Client: The target is a cytoplasmic protein from Thalassospira xianhensis: MQNIESPWTTASLKTAFEESSLIDSEEFKVEIVDGASPVLKVTANEFGDIELYVSVVEEQILTSVLLCKRSDIAEQAELEGMMLRNHKTILPLSAFGITTVAGEEWYEIFGAMSARSPISAFVTEVRTIANNAVEVVTELLADLMVQQAA

My starting nanobody, numbered sequentially, is: QVQLVESGGGLVQAGGSLRLSCAASESTFSTYIMGWFRQAPGPEREFVATILKSGRRTYYRNSVKGRFTISRDNAKNTVYLQMNNMKPEDTAVYYCAAIKLGKTGPLYATFYWGQGTQVTVSS

A model of the two together, with the target as the first chain:
Amino acid sequence: MQNIESPWTTASLKTAFEESSLIDSEEFKVEIVDGASPVLKVTANEFGDIELYVSVVEEQILTSVLLCKRSDIAEQAELEGMMLRNHKTILPLSAFGITTVAGEEWYEIFGAMSARSPISAFVTEVRTIANNAVEVVTELLADLMVQQAA
Amino acid sequence: QVQLVESGGGLVQAGGSLRLSCAASESTFSTYIMGWFRQAPGPEREFVATILKSGRRTYYRNSVKGRFTISRDNAKNTVYLQMNNMKPEDTAVYYCAAIKLGKTGPLYATFYWGQGTQVTVSS
């Protein structure tokens, strides 16, 4: 695989991901979600069946996992401040963000990389973001469980 | 709804070991992420360890890494926590949890809790 001269497309990235020997048995399932701009939906079966969305736009691959709607958080400013101050330290290869889906704002973990990256870098990115999502949920839910403990 | 029953708690001297077990009531055990949490006087309930459905991936609180090991036996619907080199600060009620993440929004997770088992580490 030589990616110096040609960036991945959504279709070629899907094929390369599915054919990669770096993916464990039943770790991920990938499908194209058609629309004005097709995207990949990656179901991370090993990571609690969470769904990641991958878009390829010219020179960039964007990978995202939606965490929750912004409107469901009471103390938005406090949470956003914590995210911005800490994501460099606690989210390898990714960051927290806010993105709009169907007119609603969502908190996300996302990563951006060159569309000319080798497939091994993309596999690492997807796996890392899936893992980051599980870790964030585990730590955040522990805090919530303390507040709700009976 | 899954029912969880912890066992294996008790009194141990510092440096000792205990193994906790958590038996689940449902054949769908293999579809849950499983975890151990603990609650001690002073600190609130805290994450200890989680294990993904296949048992292939595990996550640990930093203070227990290298000392505690979570494992699961999906054929027996059981999750375990092997606790070695125990310290007085490990004293807590330990809770088993079955966890189902939201697919699009994992923060919309559902937790099912056991009743807890007391672990006391004497100095």
């Amino acid at each position: 695989m030589q990616n110096i001269e040609s960036p991945w497309t959504t279709a070629s990235l899907k094929t390369a991901f599915e054919e990669s020997s770096l993916i464990d048995s039943e770790e991920f399932k990938v499908e194209i979600v058609d629309g004005a701009s097709p995207v990949l939906k990656v179901t991370a079966n090993e990571f609690g069946d969470i769904e990641l969305y991958v878009s390829v736009v010219e020179e960039q691959i964007l990978t995202s996992v939606l965490l929750c709607k912004r409107s469901d958080i009471a103390e938005q400013a406090e949470l956003e401040g914590m995210m911005l101050r800490n994501h460099k330290t606690i989210l390898p290869l990714s960051a927290f963000g806010i993105t709009t889906v169907a007119g609603e704002e969502w908190y996300e973990i996302f990563g951006a990389m060159s569309a000319r990256s080798p497939i091994s870098a993309f596999v690492t990115e997807v796996r890392t973001i899936a893992n980051n999502a599980v870790e964030v949920v585990t730590e955040l839910l522990a805090d919530l469980m303390v507040q709700q403990a009976a | 709804q899954v029912q969880l029953v912890e066992s294996g708690g008790g009194l141990v001297q510092a440096g000792g070991s205990l193994r906790l077990s958590c038996a689940a009531s449902e054949s769908t055990f293999s579809t849950y992420i499983m975890g151990w949490f603990r609650q001690a006087p002073g600190p609130e309930r805290e994450f200890v360890a989680t294990i993904l459905k296949s048992g292939r991936r595990t996550y640990y609180r930093n203070s227990v890494k290298g000392r505690f090991t979570i494992s699961r036996d999906n054929a027996k619907n059981t999750v375990y926590l092997q606790m070695n080199n125990m310290k007085p600060e490990d004293t807590a009620v330990y809770y088993c949890a079955a966890i189902k993440l939201g697919k699009t929004g994992p923060l919309y997770a559902t937790f099912y809790w056991g009743q807890g088992t007391q672990v006391t580490v004497s100095s």

Consultant: Every structure and effect on binding here is a computational prediction, not a measurement.

Client: Do P106G and Y108G weaken or strengthen the grip? In CDR3, P106 packs against target I50, V65, L67 and V137, while Y108 contacts target C68 and W106 and hydrogen-bonds to K69 and D72.

Consultant: They weaken the predicted grip. The binder shifts, G106 only grazes the target, and G108 makes just a backbone bond to target L67. Lost packing and a floppier loop may both contribute.

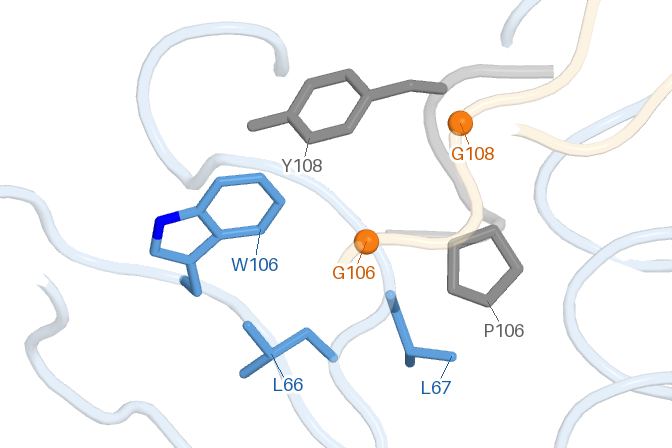
P106G and Y108G near target L66, L67 and W106, with the old binder overlaid on the new pose (old side chains gray, new orange, target blue). Throughout, dashed lines are the polar contacts of just the one model drawn; the description keeps to bonds found in a majority of the models.

Client: Do I33S and T104W raise, lower or preserve binding? CDR1's I33 rests on target G48, and T104 hydrogen-bonds to target E51.

Consultant: They lower predicted binding. S33 makes no lasting contact, and W104 merely brushes target L66 and W106, probably too little to replace what is lost.

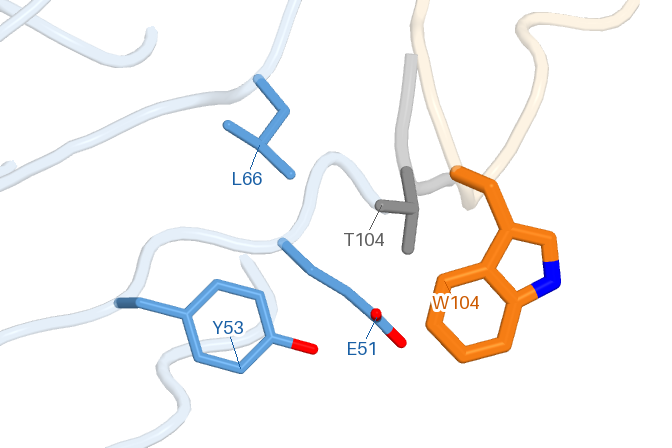
T104W with target E51, Y53 and L66.

Client: Would ordering S54N with K103Y give me a better binder? CDR2's S54 hydrogen-bonds to target E46; K103 lies against target D49 and E51, sharing a backbone bond with E51.

Consultant: No, a worse one is predicted. The binder moves, N54 hardly reaches target E46, and Y103 has no stable partner. Losing both polar attachments may explain it.

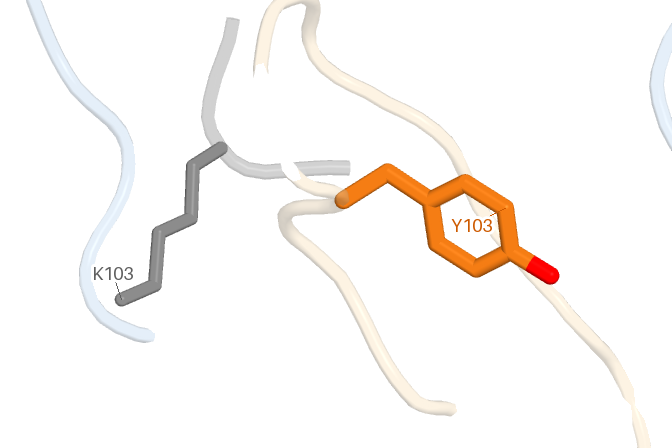
K103Y, with the old binder overlaid on the new pose and no target residue close enough to draw.

Client: Is the variant with P106V and F111L better than the parent sequence? P106 sits against target I50, V65, L67 and V137, and F111 against target L141 and M145.

Consultant: Yes, it is predicted to be better, and becomes the parent sequence. V106 keeps those contacts except V65 and forms backbone bonds with target L66 and L67; L111 keeps L141. Unlike proline, valine has a backbone NH to offer that strand, which may help, though the mutations are not separated.

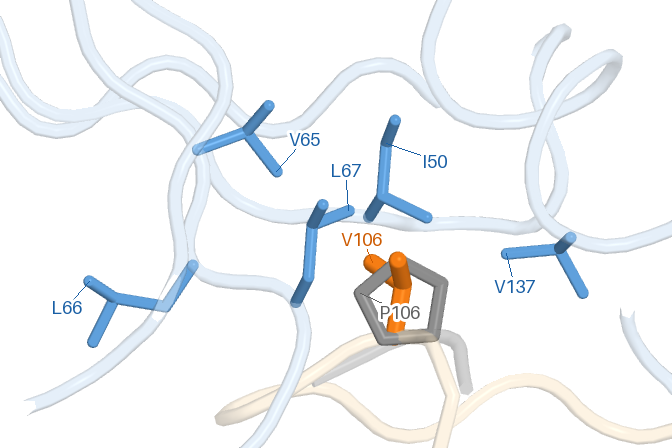
P106V with target I50, V65, L66, L67 and V137.

Client: Does binding survive L52K and K53R intact? In CDR2, L52 touches target F47, and K53 forms a salt bridge with target D49.

Consultant: Yes, and predicted binding improves, so both join the parent sequence. K52 lies along target E46, F47 and V134, hydrogen-bonds to N131 and pairs with E135. R53 keeps the D49 bridge and adds bonds to the target backbone at N45 and E46. Long, positive side chains seem to suit this acidic patch.

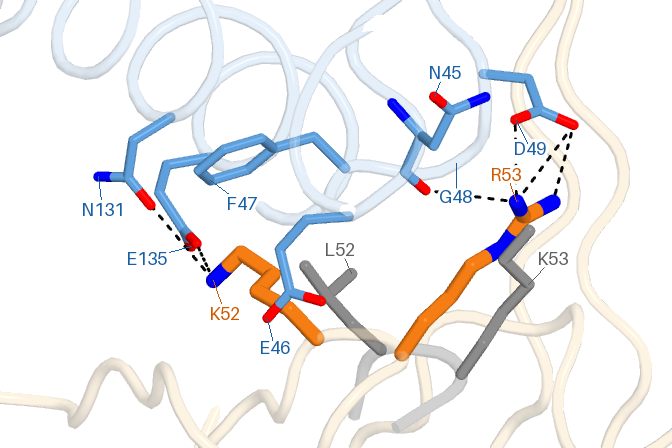
L52K and K53R with target N45 through D49, N131 and E135.

Client: Does S54K make the binder stick better? S54 now has two hydrogen bonds to target E46, one involving backbone.

Consultant: No, predicted binding is far worse. K54 gains a salt bridge to target E26 but loses both bonds. Serine's close fit apparently matters more than added charge.

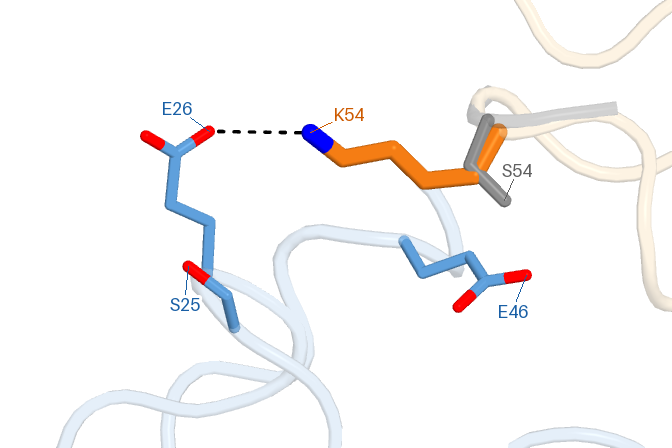
S54K with target S25, E26 and E46.

Client: Do V106D and Y108I weaken or strengthen the grip? V106 packs against target I50, L67 and V137 and bonds to the strand's backbone; Y108 holds target C68, K69, D72 and W106.

Consultant: Neither: the predicted grip is essentially unchanged, and the parent sequence stays. D106 keeps only a backbone bond to target L67, and I108 skims target M145 and V146. The binder shifts and its CDR2 contacts rearrange, but the contacts don't explain why the losses cost so little.

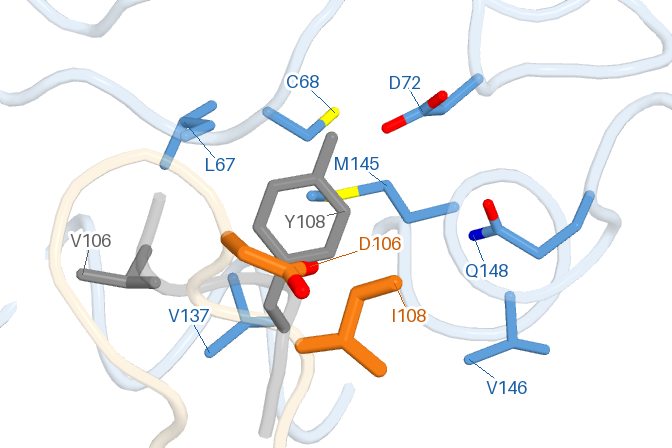
V106D and Y108I with target L67, C68, D72, V137, M145, V146 and Q148.

Client: Do K52G and G105Y raise, lower or preserve binding? K52 engages target E46, F47, N131, V134 and E135, while G105 lightly touches target L66 through C68 and W106.

Consultant: They lower predicted binding sharply. No reliable binding arrangement emerges, so new contacts are unknown. Removing lysine's network or crowding the CDR3 turn could be responsible.

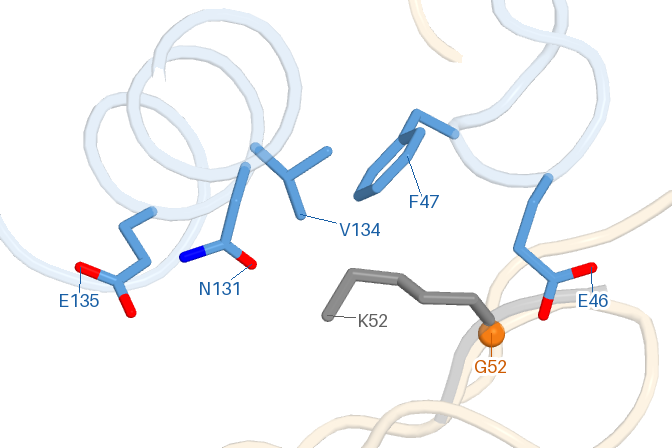
K52G with target E46, F47, N131, V134 and E135.

Client: Would ordering Y59H give me a better binder? Y59, in CDR2, now just leans on target E135.

Consultant: Yes, a better one is predicted, and it becomes the parent sequence. H59 keeps that contact and hydrogen-bonds to target E135 and E139. The smaller ring probably places its nitrogens well for these helix glutamates.

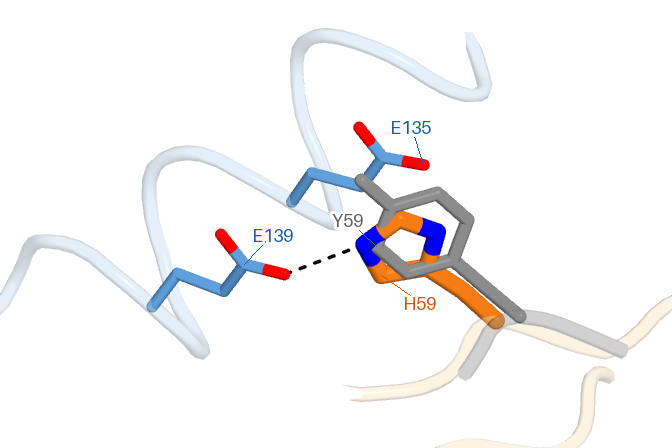
Y59H with target E135 and E139.

Client: Is the variant with R56Y and Y108W better than the parent sequence? R56 only grazes target D24, S25 and E46; Y108 contacts target C68 and W106 and bonds to D72 and K69's backbone.

Consultant: No, it is predicted to be poorer. Y56 makes no steady contact. W108 retains target D72 and W106 but loses C68 and the K69 bond. Since isoleucine was tolerated at 108 in another pairing, losing R56's charge near acidic residues may also matter.

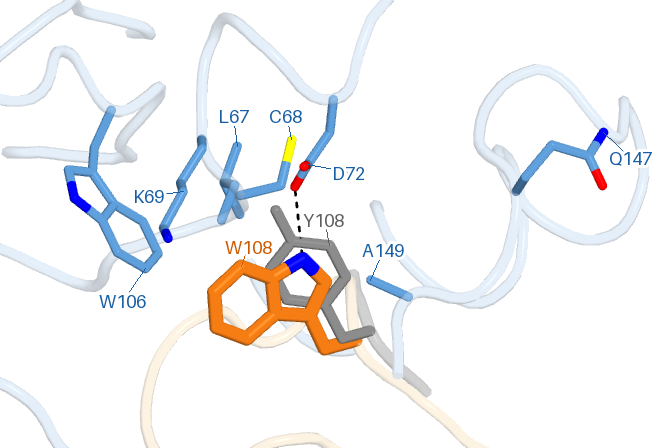
Y108W with target L67, C68, K69, D72, W106, Q147 and A149.

Client: Does binding survive S54F and G105P intact? S54 bonds twice to target E46, and G105 brushes target L66, L67 and W106.

Consultant: No, predicted binding weakens greatly. F54 touches target E46 without hydrogen bonds, and binder R57 loses its bridges to target D24 and E27. P105 packs against target L67, C68 and W106 but may strain the turn. Losing serine could suffice, as with S54K.

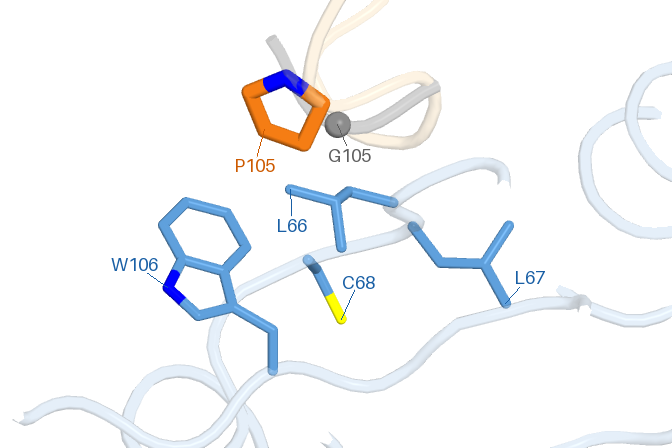
G105P with target L66, L67, C68 and W106.

Client: Do K103S and L111I make the binder stick better? K103 rests against target E51, and L111 scarcely reaches target L141.

Consultant: No, predicted binding stays roughly where it was, and neither is kept. S103 grazes target E51, and I111 has no regular contact. Both positions look peripheral in this parent sequence.

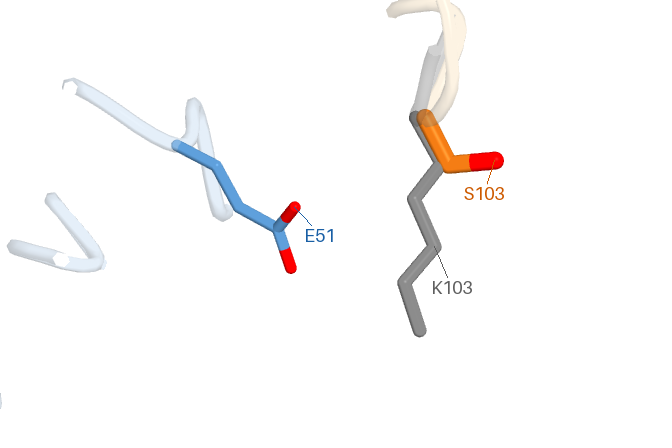
K103S with target E51.

Client: Do K52W and L101I weaken or strengthen the grip? K52 packs against target E46, F47 and V134 and hydrogen-bonds to N131; CDR3's L101 contacts target I50 and V137.

Consultant: They greatly weaken the predicted grip. I101 keeps both contacts, while W52 covers lysine's site and target E135 without the hydrogen bond. Losing that bond and the charge is the likelier cause, though it is not isolated.

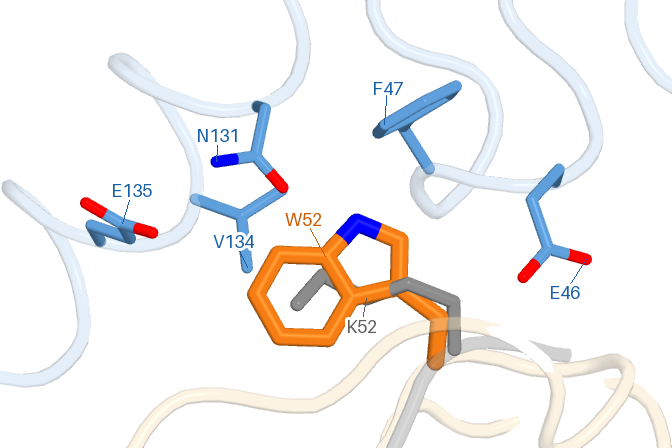
K52W with target E46, F47, N131, V134 and E135.

Client: Do K52H and G105A raise, lower or preserve binding? K52 has those same contacts, and G105 still skims target L66, L67 and W106.

Consultant: They lower predicted binding steeply. H52 keeps the packing but not the bond to target N131. A105 presses on target L66 and W106, while binder V106 loses its packing against target L67. Histidine may be too short, or the turn may need glycine.

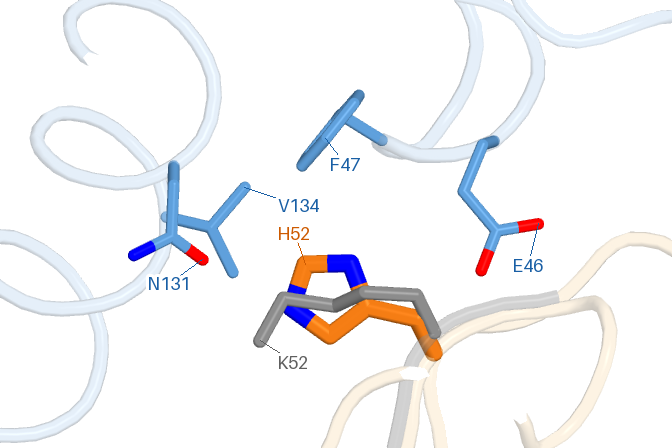
K52H with target E46, F47, N131 and V134.

Client: Would ordering L111N give me a better binder? L111 makes only glancing contact with target L141.

Consultant: No, an equivalent one is predicted, so the parent sequence stays. N111 has no steady contact, and there was probably little to lose.

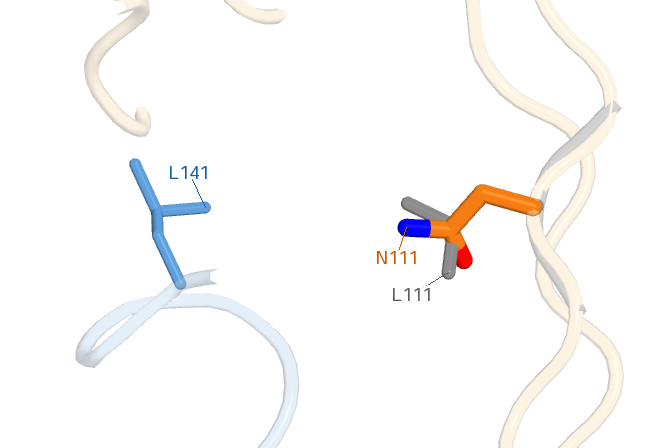
L111N with target L141.

Client: Which design is best overall?

Consultant: The one carrying L52K, K53R, Y59H, P106V and F111L, which has a confidently modelled interface and is predicted to bind far better than the start: QVQLVESGGGLVQAGGSLRLSCAASESTFSTYIMGWFRQAPGPEREFVATIKRSGRRTHYRNSVKGRFTISRDNAKNTVYLQMNNMKPEDTAVYYCAAIKLGKTGVLYATLYWGQGTQVTVSS

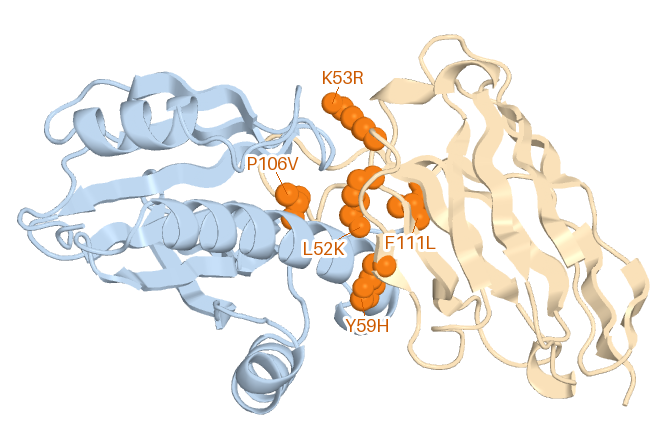
The final complex, with the target pale blue, the binder pale orange and changed side chains as orange spheres.

Client: What does this target want from a binder?

Consultant: The predictions favor positive and hydrogen-bonding side chains in CDR2: K52 reaching target N131, R53 pairing with target D49, R57 with target D24 and E27, a small S54 bonding to target E46, and H59 bridging target E135 and E139.

In CDR3, they favor backbone pairing with target L66 and L67, with nonpolar L101, V106 and L107 covering the patch around target I50, L67 and V137. Binder Y108 bonds to target D72, although one shifted variant manages without it and V106. Binder position 111 is tolerant, and 103 accepts serine.

Avoid larger residues at binder position 54 and glycines at both 106 and 108. Keep K52 and G105 too: every variant replacing either is predicted to be far worse, though each also carries a second mutation.